Researcher: The target is a TIGR04222 domain-containing membrane protein from an unclassified Streptomyces.

Target sequence: MDEYGADGYGPDVYEPDVYELARLAGGPHRVAEVALLRLRERGLVRVIGSRVRSEGPADAGSAPVERALTELCARGASLAMVLAELARGPEVARIGQGLRAARLLGRVRPNRPTAAGRRLVARARRGGAWPAYVFDGPPVLPDRLLRRAFTRAQPPVGGLGKALVRMGKALDRAEDRHDRSGDGQDGGHDGGHSCGGGGGGGGD

Starting nanobody: EVQLVESGGGVVQPGGSLRLSCVASRIISSINNAAWYRQTPGNQRDWLATITSSGEKFYADSVKGRFTVSRDNAKNTVYLQMNSLRPEDTALYYCRDVDFDYWGQGTLVTVSS

Modelled complex:
Amino acid sequence: MDEYGADGYGPDVYEPDVYELARLAGGPHRVAEVALLRLRERGLVRVIGSRVRSEGPADAGSAPVERALTELCARGASLAMVLAELARGPEVARIGQGLRAARLLGRVRPNRPTAAGRRLVARARRGGAWPAYVFDGPPVLPDRLLRRAFTRAQPPVGGLGKALVRMGKALDRAEDRHDRSGDGQDGGHDGGHSCGGGGGGGGD
Amino acid sequence: EVQLVESGGGVVQPGGSLRLSCVASRIISSINNAAWYRQTPGNQRDWLATITSSGEKFYADSVKGRFTVSRDNAKNTVYLQMNSLRPEDTALYYCRDVDFDYWGQGTLVTVSS
């Protein structure tokens, strides 16, 4: 039994950051969701109904996606718009480019992780260092109002996060045909959720 | 309803230290994500530090290296250790439960030469 064969032997061990994990687990929209949840946990943004507001400047140690997020929130914007804009922004694109260069995302279906990418995510999940929402998204959040806000902010159908996560999980169980891209075949769904109009009840 | 109580403020000379405490006044739930802010008259509250439910710690650039946030889960208490205090650190200091957006009443820190 060789402990070196697990993680510290032979090939280089790739250590992904939280936003790389989010990208692999749920696509560009998951990166935006995780960035916002992490800034919210730090007290730098607040979600009020369907809106989000910045409560302070990003610090020098903030990741590029986090700084981009605070800039989007500075004007008091809808949660859905902030998430969508961040997800298609250059900071998130750069994360995808790096993961593709590391062969953790596929070439044909660039939003599908490779077999190596899926193993990396599974290892990180077992390691327990990150909140479940990084891997599973907003549905696992304990706060019901926050869950509802993120649910209403989901992109329209073809939605990368939901369809890809479900298809990726199914494909992970099927086989080791890891070179094929996934197929997000889910059709469109209704949009048109109401904008939650709540002013925040608590705090100043 | 949870009420947060800050304590540990006072008057200190420049270069001195203080330790602030924040405790929930009722046993309803533990504080998961806790943050410290300060406010001077006529200004917005400034974020200083956060300790998350996972134990990650974050600091504003103005206090990094001087302030340390920590928690004692057995006591449901969050701390802010403030070292190398400067006159510009004089402010009313607030603790916040970020998840429920509860705030305390604040504790005054005065750094005077």
């Amino acid at each position: 039994m060789d402990e070196y064969g697990a993680d510290g032997y032979g090939p280089d061990v790739y250590e992904p950051d939280v936003y790389e994990l989010a990208r692999l687990a749920g696509g560009p929209h998951r990166v935006a969701e995780v960035a916002l949840l992490r800034l919210r946990e730090r007290g730098l943004v607040r979600v009020i109904g369907s809106r989000v507001r910045s409560e302070g400047p990003a610090d020098a140690g903030s990741a590029p996606v986090e700084r981009a997020l605070t800039e989007l929130c500075a004007r008091g914007a809808s949660l859905a718009m902030v998430l969508a804009e961040l997800a298609r922004g250059p900071e998130v694109a750069r994360i995808g480019q790096g993961l593709r260069a590391a062969r953790l995302l596929g070439r044909v279906r660039p939003n599908r992780p490779t077999a190596a990418g899926r193993r990396l995510v599974a290892r990180a999940r077992r390691g327990g260092a990150w909140p479940a929402y990084v891997f599973d998204g907003p549905p696992v959040l304990p706060d019901r109002l926050l869950r509802r806000a993120f649910t209403r902010a989901q992109p329209p159908v073809g939605g990368l996060g939901k369809a890809l996560v479900r298809m990726g999980k199914a494909l992970d169980r099927a086989e080791d045909r890891h070179d094929r891209s996934g197929d997000g075949q889910d059709g469109g769904h209704d949009g048109g959720h109401s904008c939650g109009g709540g002013g925040g009840g608590g705090g100043d | 309803e949870v009420q947060l109580v800050e304590s540990g403020g006072g008057v200190v000379q420049p270069g001195g230290s203080l330790r602030l405490s924040c405790v929930a006044s009722r046993i309803i739930s533990s504080i998961n994500n806790a943050a410290w802010y300060r406010q001077t008259p006529g200004n917005q509250r400034d974020w200083l530090a956060t300790i998350t439910s996972s134990g990650e710690k974050f600091y504003a650039d103005s206090v990094k290296g001087r302030f340390t946030v920590s928690r004692d889960n057995a006591k449901n208490t969050v701390y802010l250790q403030m070292n190398s205090l400067r006159p510009e650190d004089t402010a009313l200091y607030y603790c916040r439960d970020v998840d429920f957006d509860y705030w305390g009443q604040g504790t005054l820190v005065t750094v005077s030469s």

Modeller: Every structure and outcome here is computed, and none rests on measured binding.

Researcher: Numbering each chain sequentially, would T50E in the binder's CDR2 tighten or loosen the grip on the target?

Modeller: Loosen it, the predictions say. Thr50 packs against the target's Arg42 and hydrogen-bonds to its backbone, whereas Glu50 yields no reliable pose. Glutamate complements arginine's charge, but may be too long for this spot. The starting design remains the parent sequence.

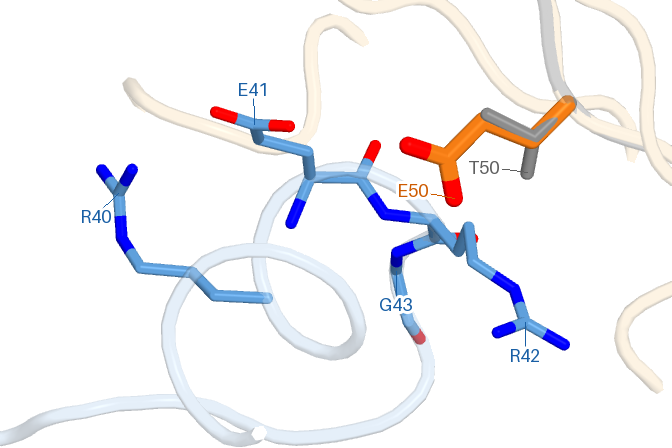
T50E on the earlier pose near target Arg40 to Gly43, with the old side chain gray, the new orange and target residues blue. Throughout, dashed lines are the polar contacts of just the one model drawn; the text goes by what most predictions agree on, which may be fewer bonds.

Researcher: Would you keep or drop the variant with K57L and F58Y, both in CDR2?

Modeller: Keep it as the parent sequence; predicted binding improves. Position 57 makes no lasting contact either way, and Tyr58 rests on the target's Arg42 as Phe58 does. The pose shifts, bringing binder Asp61 against target Asp59. Neither change can be credited alone.

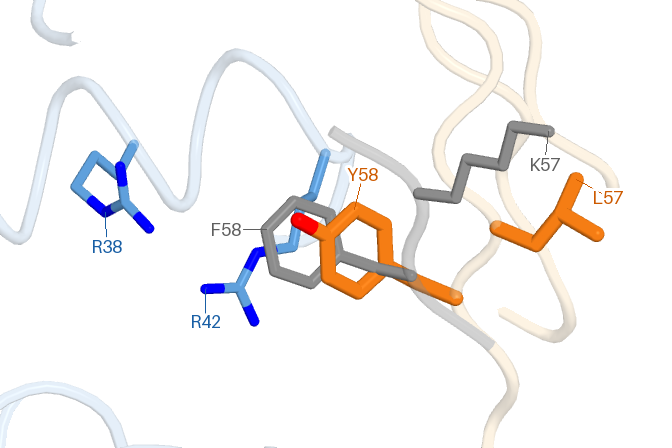
F58Y and K57L, with target Arg38 and Arg42.

Researcher: How does a variant with N33S in CDR1 and V98L in CDR3 fare against the parent sequence?

Modeller: It is predicted to fare far worse. In the parent sequence, Asn33 grazes the target's Glu41, while Val98 packs against Glu41 and Gly43. The variant has no dependable pose. Leucine might crowd that stretch, but either change could be responsible.

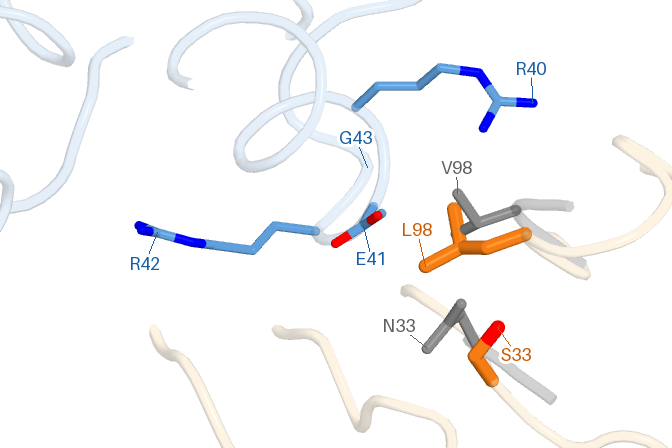
V98L and N33S on the earlier pose, with target Arg40 to Gly43.

Researcher: Is R96T, in CDR3, an improvement or a regression?

Modeller: A large predicted regression. Arg96 lies against the target's Arg46 despite their shared positive charge. Threonine removes that repulsion, yet no convincing pose emerges. The long side chain's packing may matter more than the charge penalty.

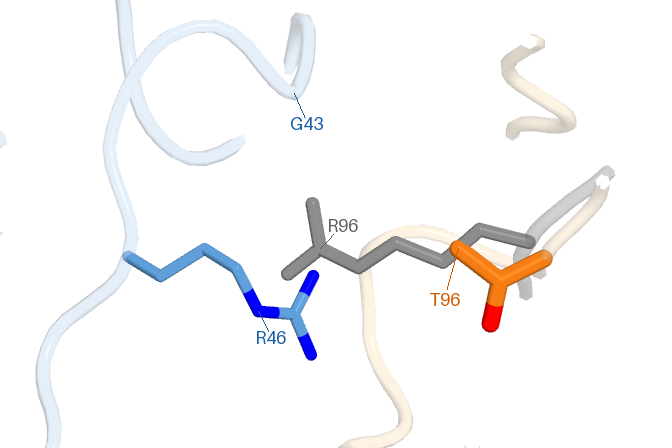
R96T, with target Gly43 and Arg46.

Researcher: Would N33V together with Y59F in CDR2 tighten or loosen the grip?

Modeller: Loosen it greatly, as modelled. Binder Asn33 and Tyr59 only brush target Glu41 and Asp59, respectively, yet the variant finds no trustworthy pose. Both changes remove polar groups, but such light contacts don't explain the loss.

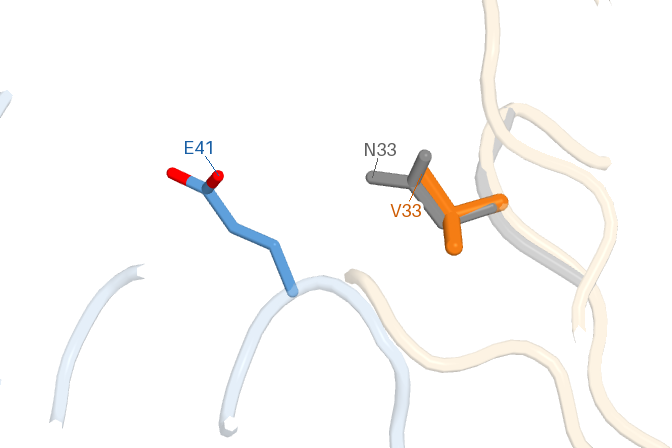
N33V on the earlier pose, with target Glu41.

Researcher: Would you keep or drop D101E, in CDR3?

Modeller: Keep it; computed binding improves, making this the parent sequence. In the previous parent sequence, Asp101 hardly reaches the target's Arg46. Glu101 forms a salt bridge with it, probably thanks to the extra methylene. As the pose shifts, binder Asn33 gains a hydrogen bond to target Glu41's backbone, and binder Asp99 a salt bridge with target Arg40.

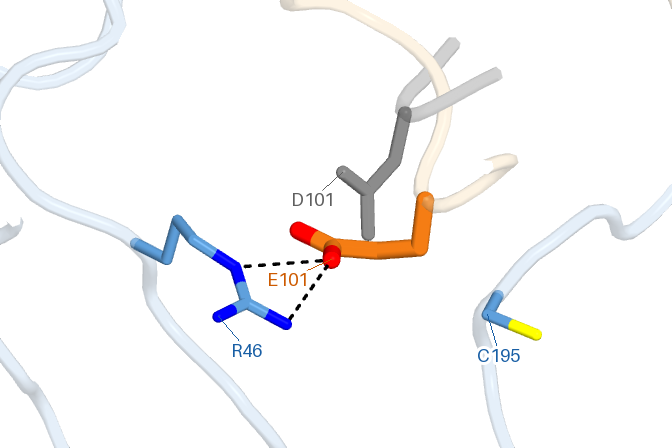
D101E with the old binder laid onto the new pose, showing target Arg46 and Cys195.

Researcher: How does N33S fare on its own?

Modeller: Worse, by prediction. Asn33 hydrogen-bonds to the backbone of target Glu41, which the shorter serine only skims. The pose moves, and binder Trp47, Asp61 and Lys64 lose contacts with target Glu55, Ala60 and Asp59, respectively. Asparagine's reach seems to help position the whole nanobody.

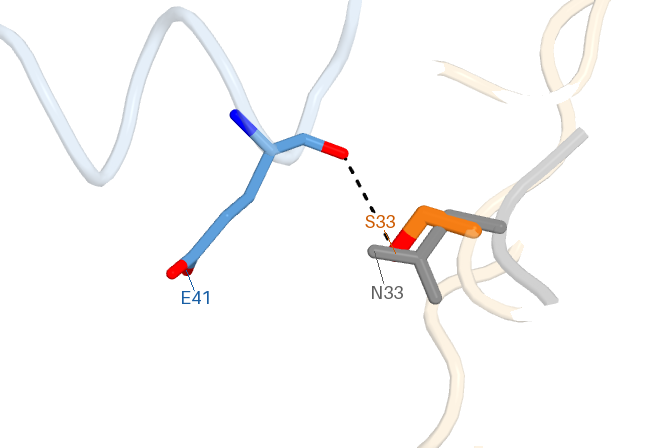
N33S, with target Glu41.

Researcher: Is A35V in CDR1, combined with T50I, an improvement or a regression?

Modeller: A severe regression in the predictions, with no credible pose. Ala35 lightly touches the target's Arg42 and Gly43, and Thr50 hydrogen-bonds to Arg42's backbone. Both changes add bulk, and isoleucine lacks threonine's hydroxyl. Crowding is plausible, though the two effects can't be separated.

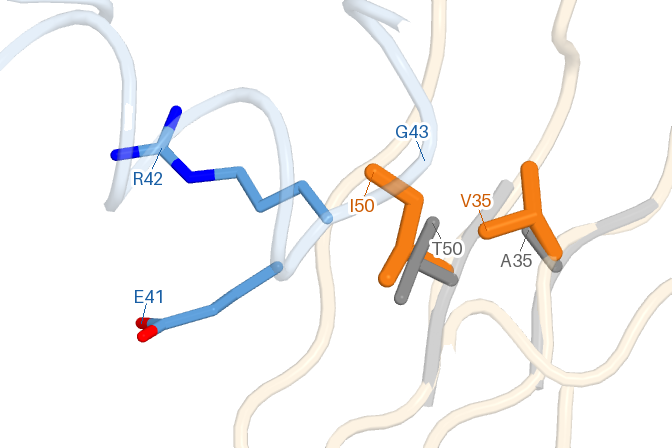
T50I and A35V on the earlier pose, with target Glu41, Arg42 and Gly43.

Researcher: Would A35Y with R96E tighten or loosen the grip?

Modeller: The expected grip is much looser, and the pose is unresolved. Tyrosine puts a large ring where alanine sits beside target Arg42 and Gly43. Glu96 could attract the target's Arg46, but replaces the arginine packed against it. Either change may be at fault.

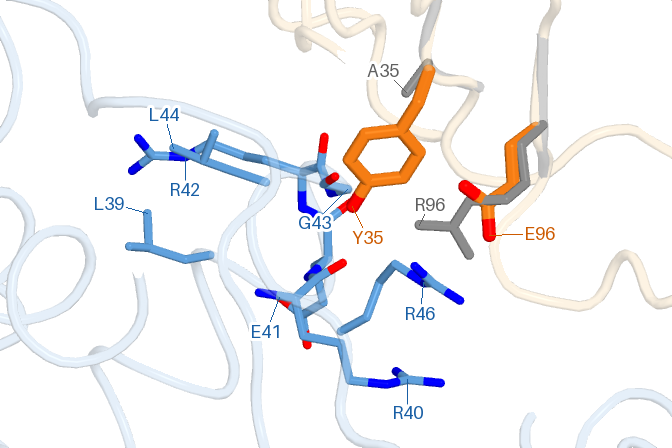
A35Y and R96E on the earlier pose, with target Leu39 to Leu44 and Arg46.

Researcher: Would you keep or drop Y58L?

Modeller: Drop it; predicted binding suffers badly. Tyr58 packs against the target's Arg42, while Leu58 gives no settled pose. Phenylalanine also makes this contact, suggesting that arginine favors a flat aromatic face over a merely hydrophobic neighbor.

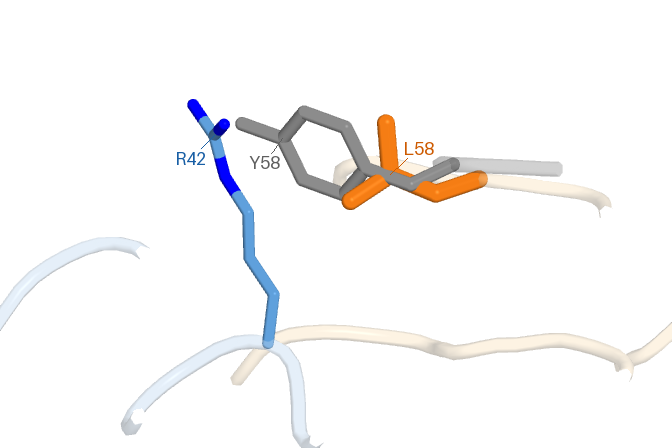
Y58L, with target Arg42.

Researcher: How does Y58I with E101K fare?

Modeller: Far worse, as computed, with no reliable pose. The variant removes the ring resting on target Arg42 and replaces target Arg46's salt-bridge partner with a positive charge. Both look unfavorable, but their shares are unknown.

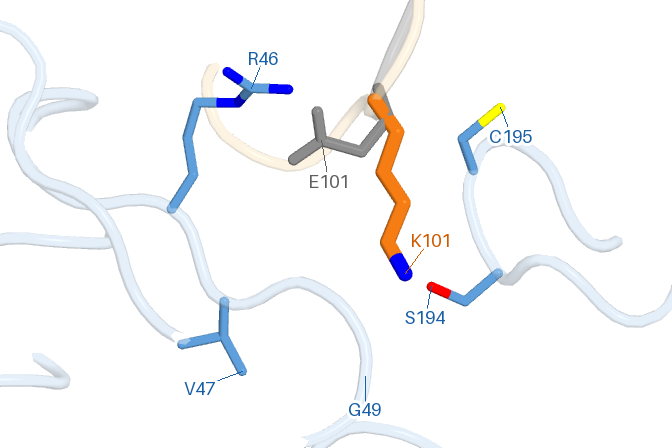
E101K on the earlier pose, with target Arg46, Val47, Gly49, Ser194 and Cys195.

Researcher: Is T50G an improvement or a regression?

Modeller: A predicted improvement, and it becomes the parent sequence. Gly50 gives up threonine's packing and hydrogen bond, scarcely meeting the target's Arg42. The pose shifts: binder Trp47 now packs against target Gly43 while binder Val98 leaves it, and binder Asn33 trades its hydrogen bond for packing against target Glu41. The freed space may let the surfaces settle better, consistent with glutamate's poor showing here.

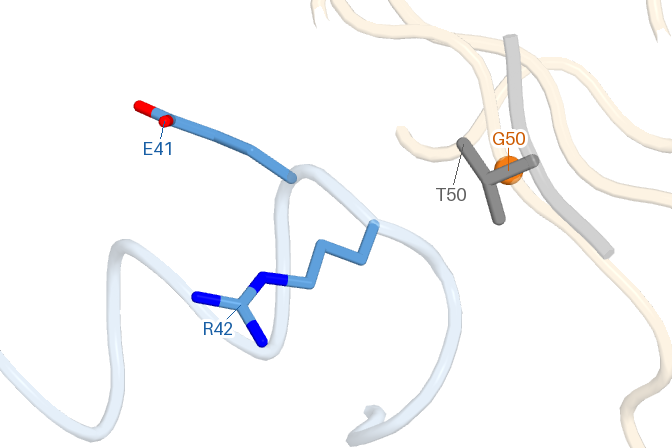
T50G, with target Glu41 and Arg42.

Researcher: Would A35I tighten or loosen the grip?

Modeller: Loosen it sharply, according to the predictions. Ala35 just touches target Arg42 and Gly43, and Ile35 leaves no believable pose. This change stands alone and agrees with the valine and tyrosine variants, so there is probably little room beyond a methyl group.

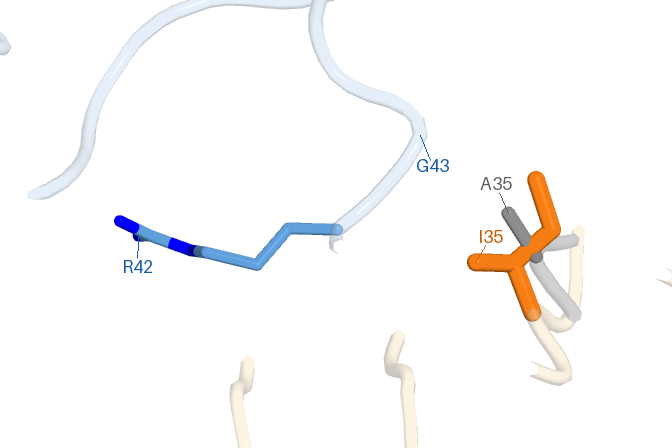
A35I, with target Arg42 and Gly43.

Researcher: Would you keep or drop E101Q?

Modeller: Drop it; modelled binding suffers. Gln101 hydrogen-bonds to the target's Arg46 and the backbone of its Val47, but loses the salt bridge. Glutamine has about glutamate's reach, so the negative charge appears to matter as well as the length.

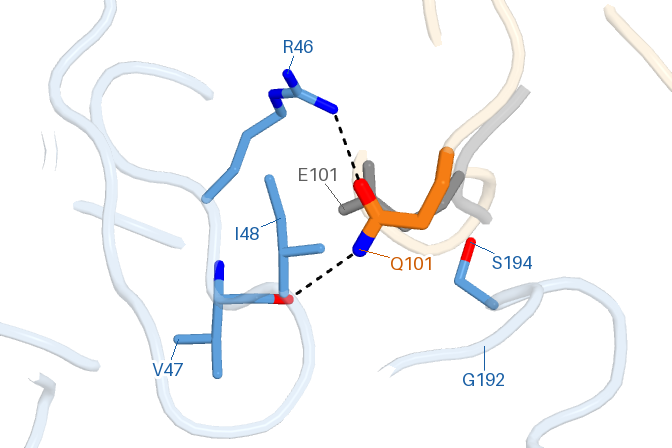
E101Q, with target Arg46, Val47, Ile48, Gly192 and Ser194.

Researcher: How does G50R fare?

Modeller: Much worse, by prediction, with no dependable pose. Glycine leaves space beside the target's Arg42, and arginine would bring both bulk and like charge. Since glutamate also does poorly here, size is the likelier common cause.

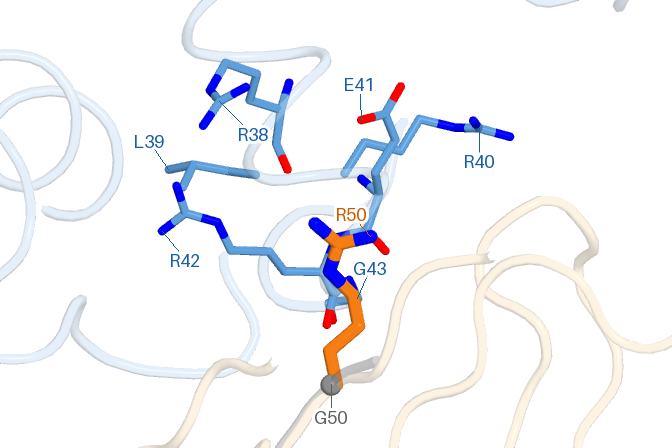
G50R on the earlier pose, with target Arg38 to Gly43.

Researcher: Is V98I an improvement or a regression?

Modeller: A predicted regression. Ile98 keeps valine's backbone hydrogen bond to target Arg40 and its packing against Glu41, and adds packing against Arg40 and Gly43. However, neighboring binder Asp99 loses its salt bridge with target Arg40, which may outweigh the added contact.

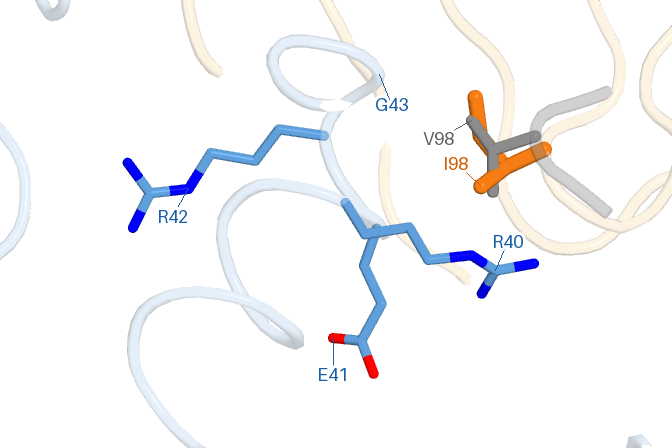
V98I, with target Arg40 to Gly43.

Researcher: Which design comes out best?

Modeller: The one carrying T50G, K57L, F58Y and D101E. It is predicted to bind far better than the starting design, with a confidently modelled interface.

Its sequence: EVQLVESGGGVVQPGGSLRLSCVASRIISSINNAAWYRQTPGNQRDWLAGITSSGELYYADSVKGRFTVSRDNAKNTVYLQMNSLRPEDTALYYCRDVDFEYWGQGTLVTVSS

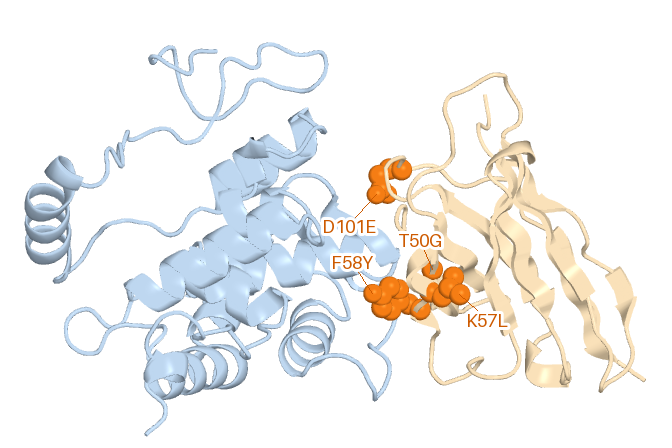
The final complex, with the target pale blue, the binder pale orange and changed side chains as orange spheres.

Researcher: What does this target want from a binder?

Modeller: The predictions favor acidic partners for two target arginines: binder Asp99 for Arg40, and Glu101, with both reach and charge, for Arg46. The target's Arg42 suits an aromatic ring at binder position 58. Around the target's helix end, from Arg40 to Gly43, the binder does best with Asn33, Val98, a small Ala35 and no side chain at position 50. Arg96 is worth retaining despite the nearby like charge.

The binder's framework also contributes, though these positions go untested. Tyr37 and Trp47 hydrogen-bond to the target's backbone at Gly43 and Arg42, respectively, and pack against its Glu55. Lys64 pairs with target Asp59, and binder Asp61 hydrogen-bonds to target Ala60's backbone.

The predictions argue against adding bulk at binder positions 35, 50 or 98, shortening Asn33, losing the ring at 58, or removing the negative charge at 101.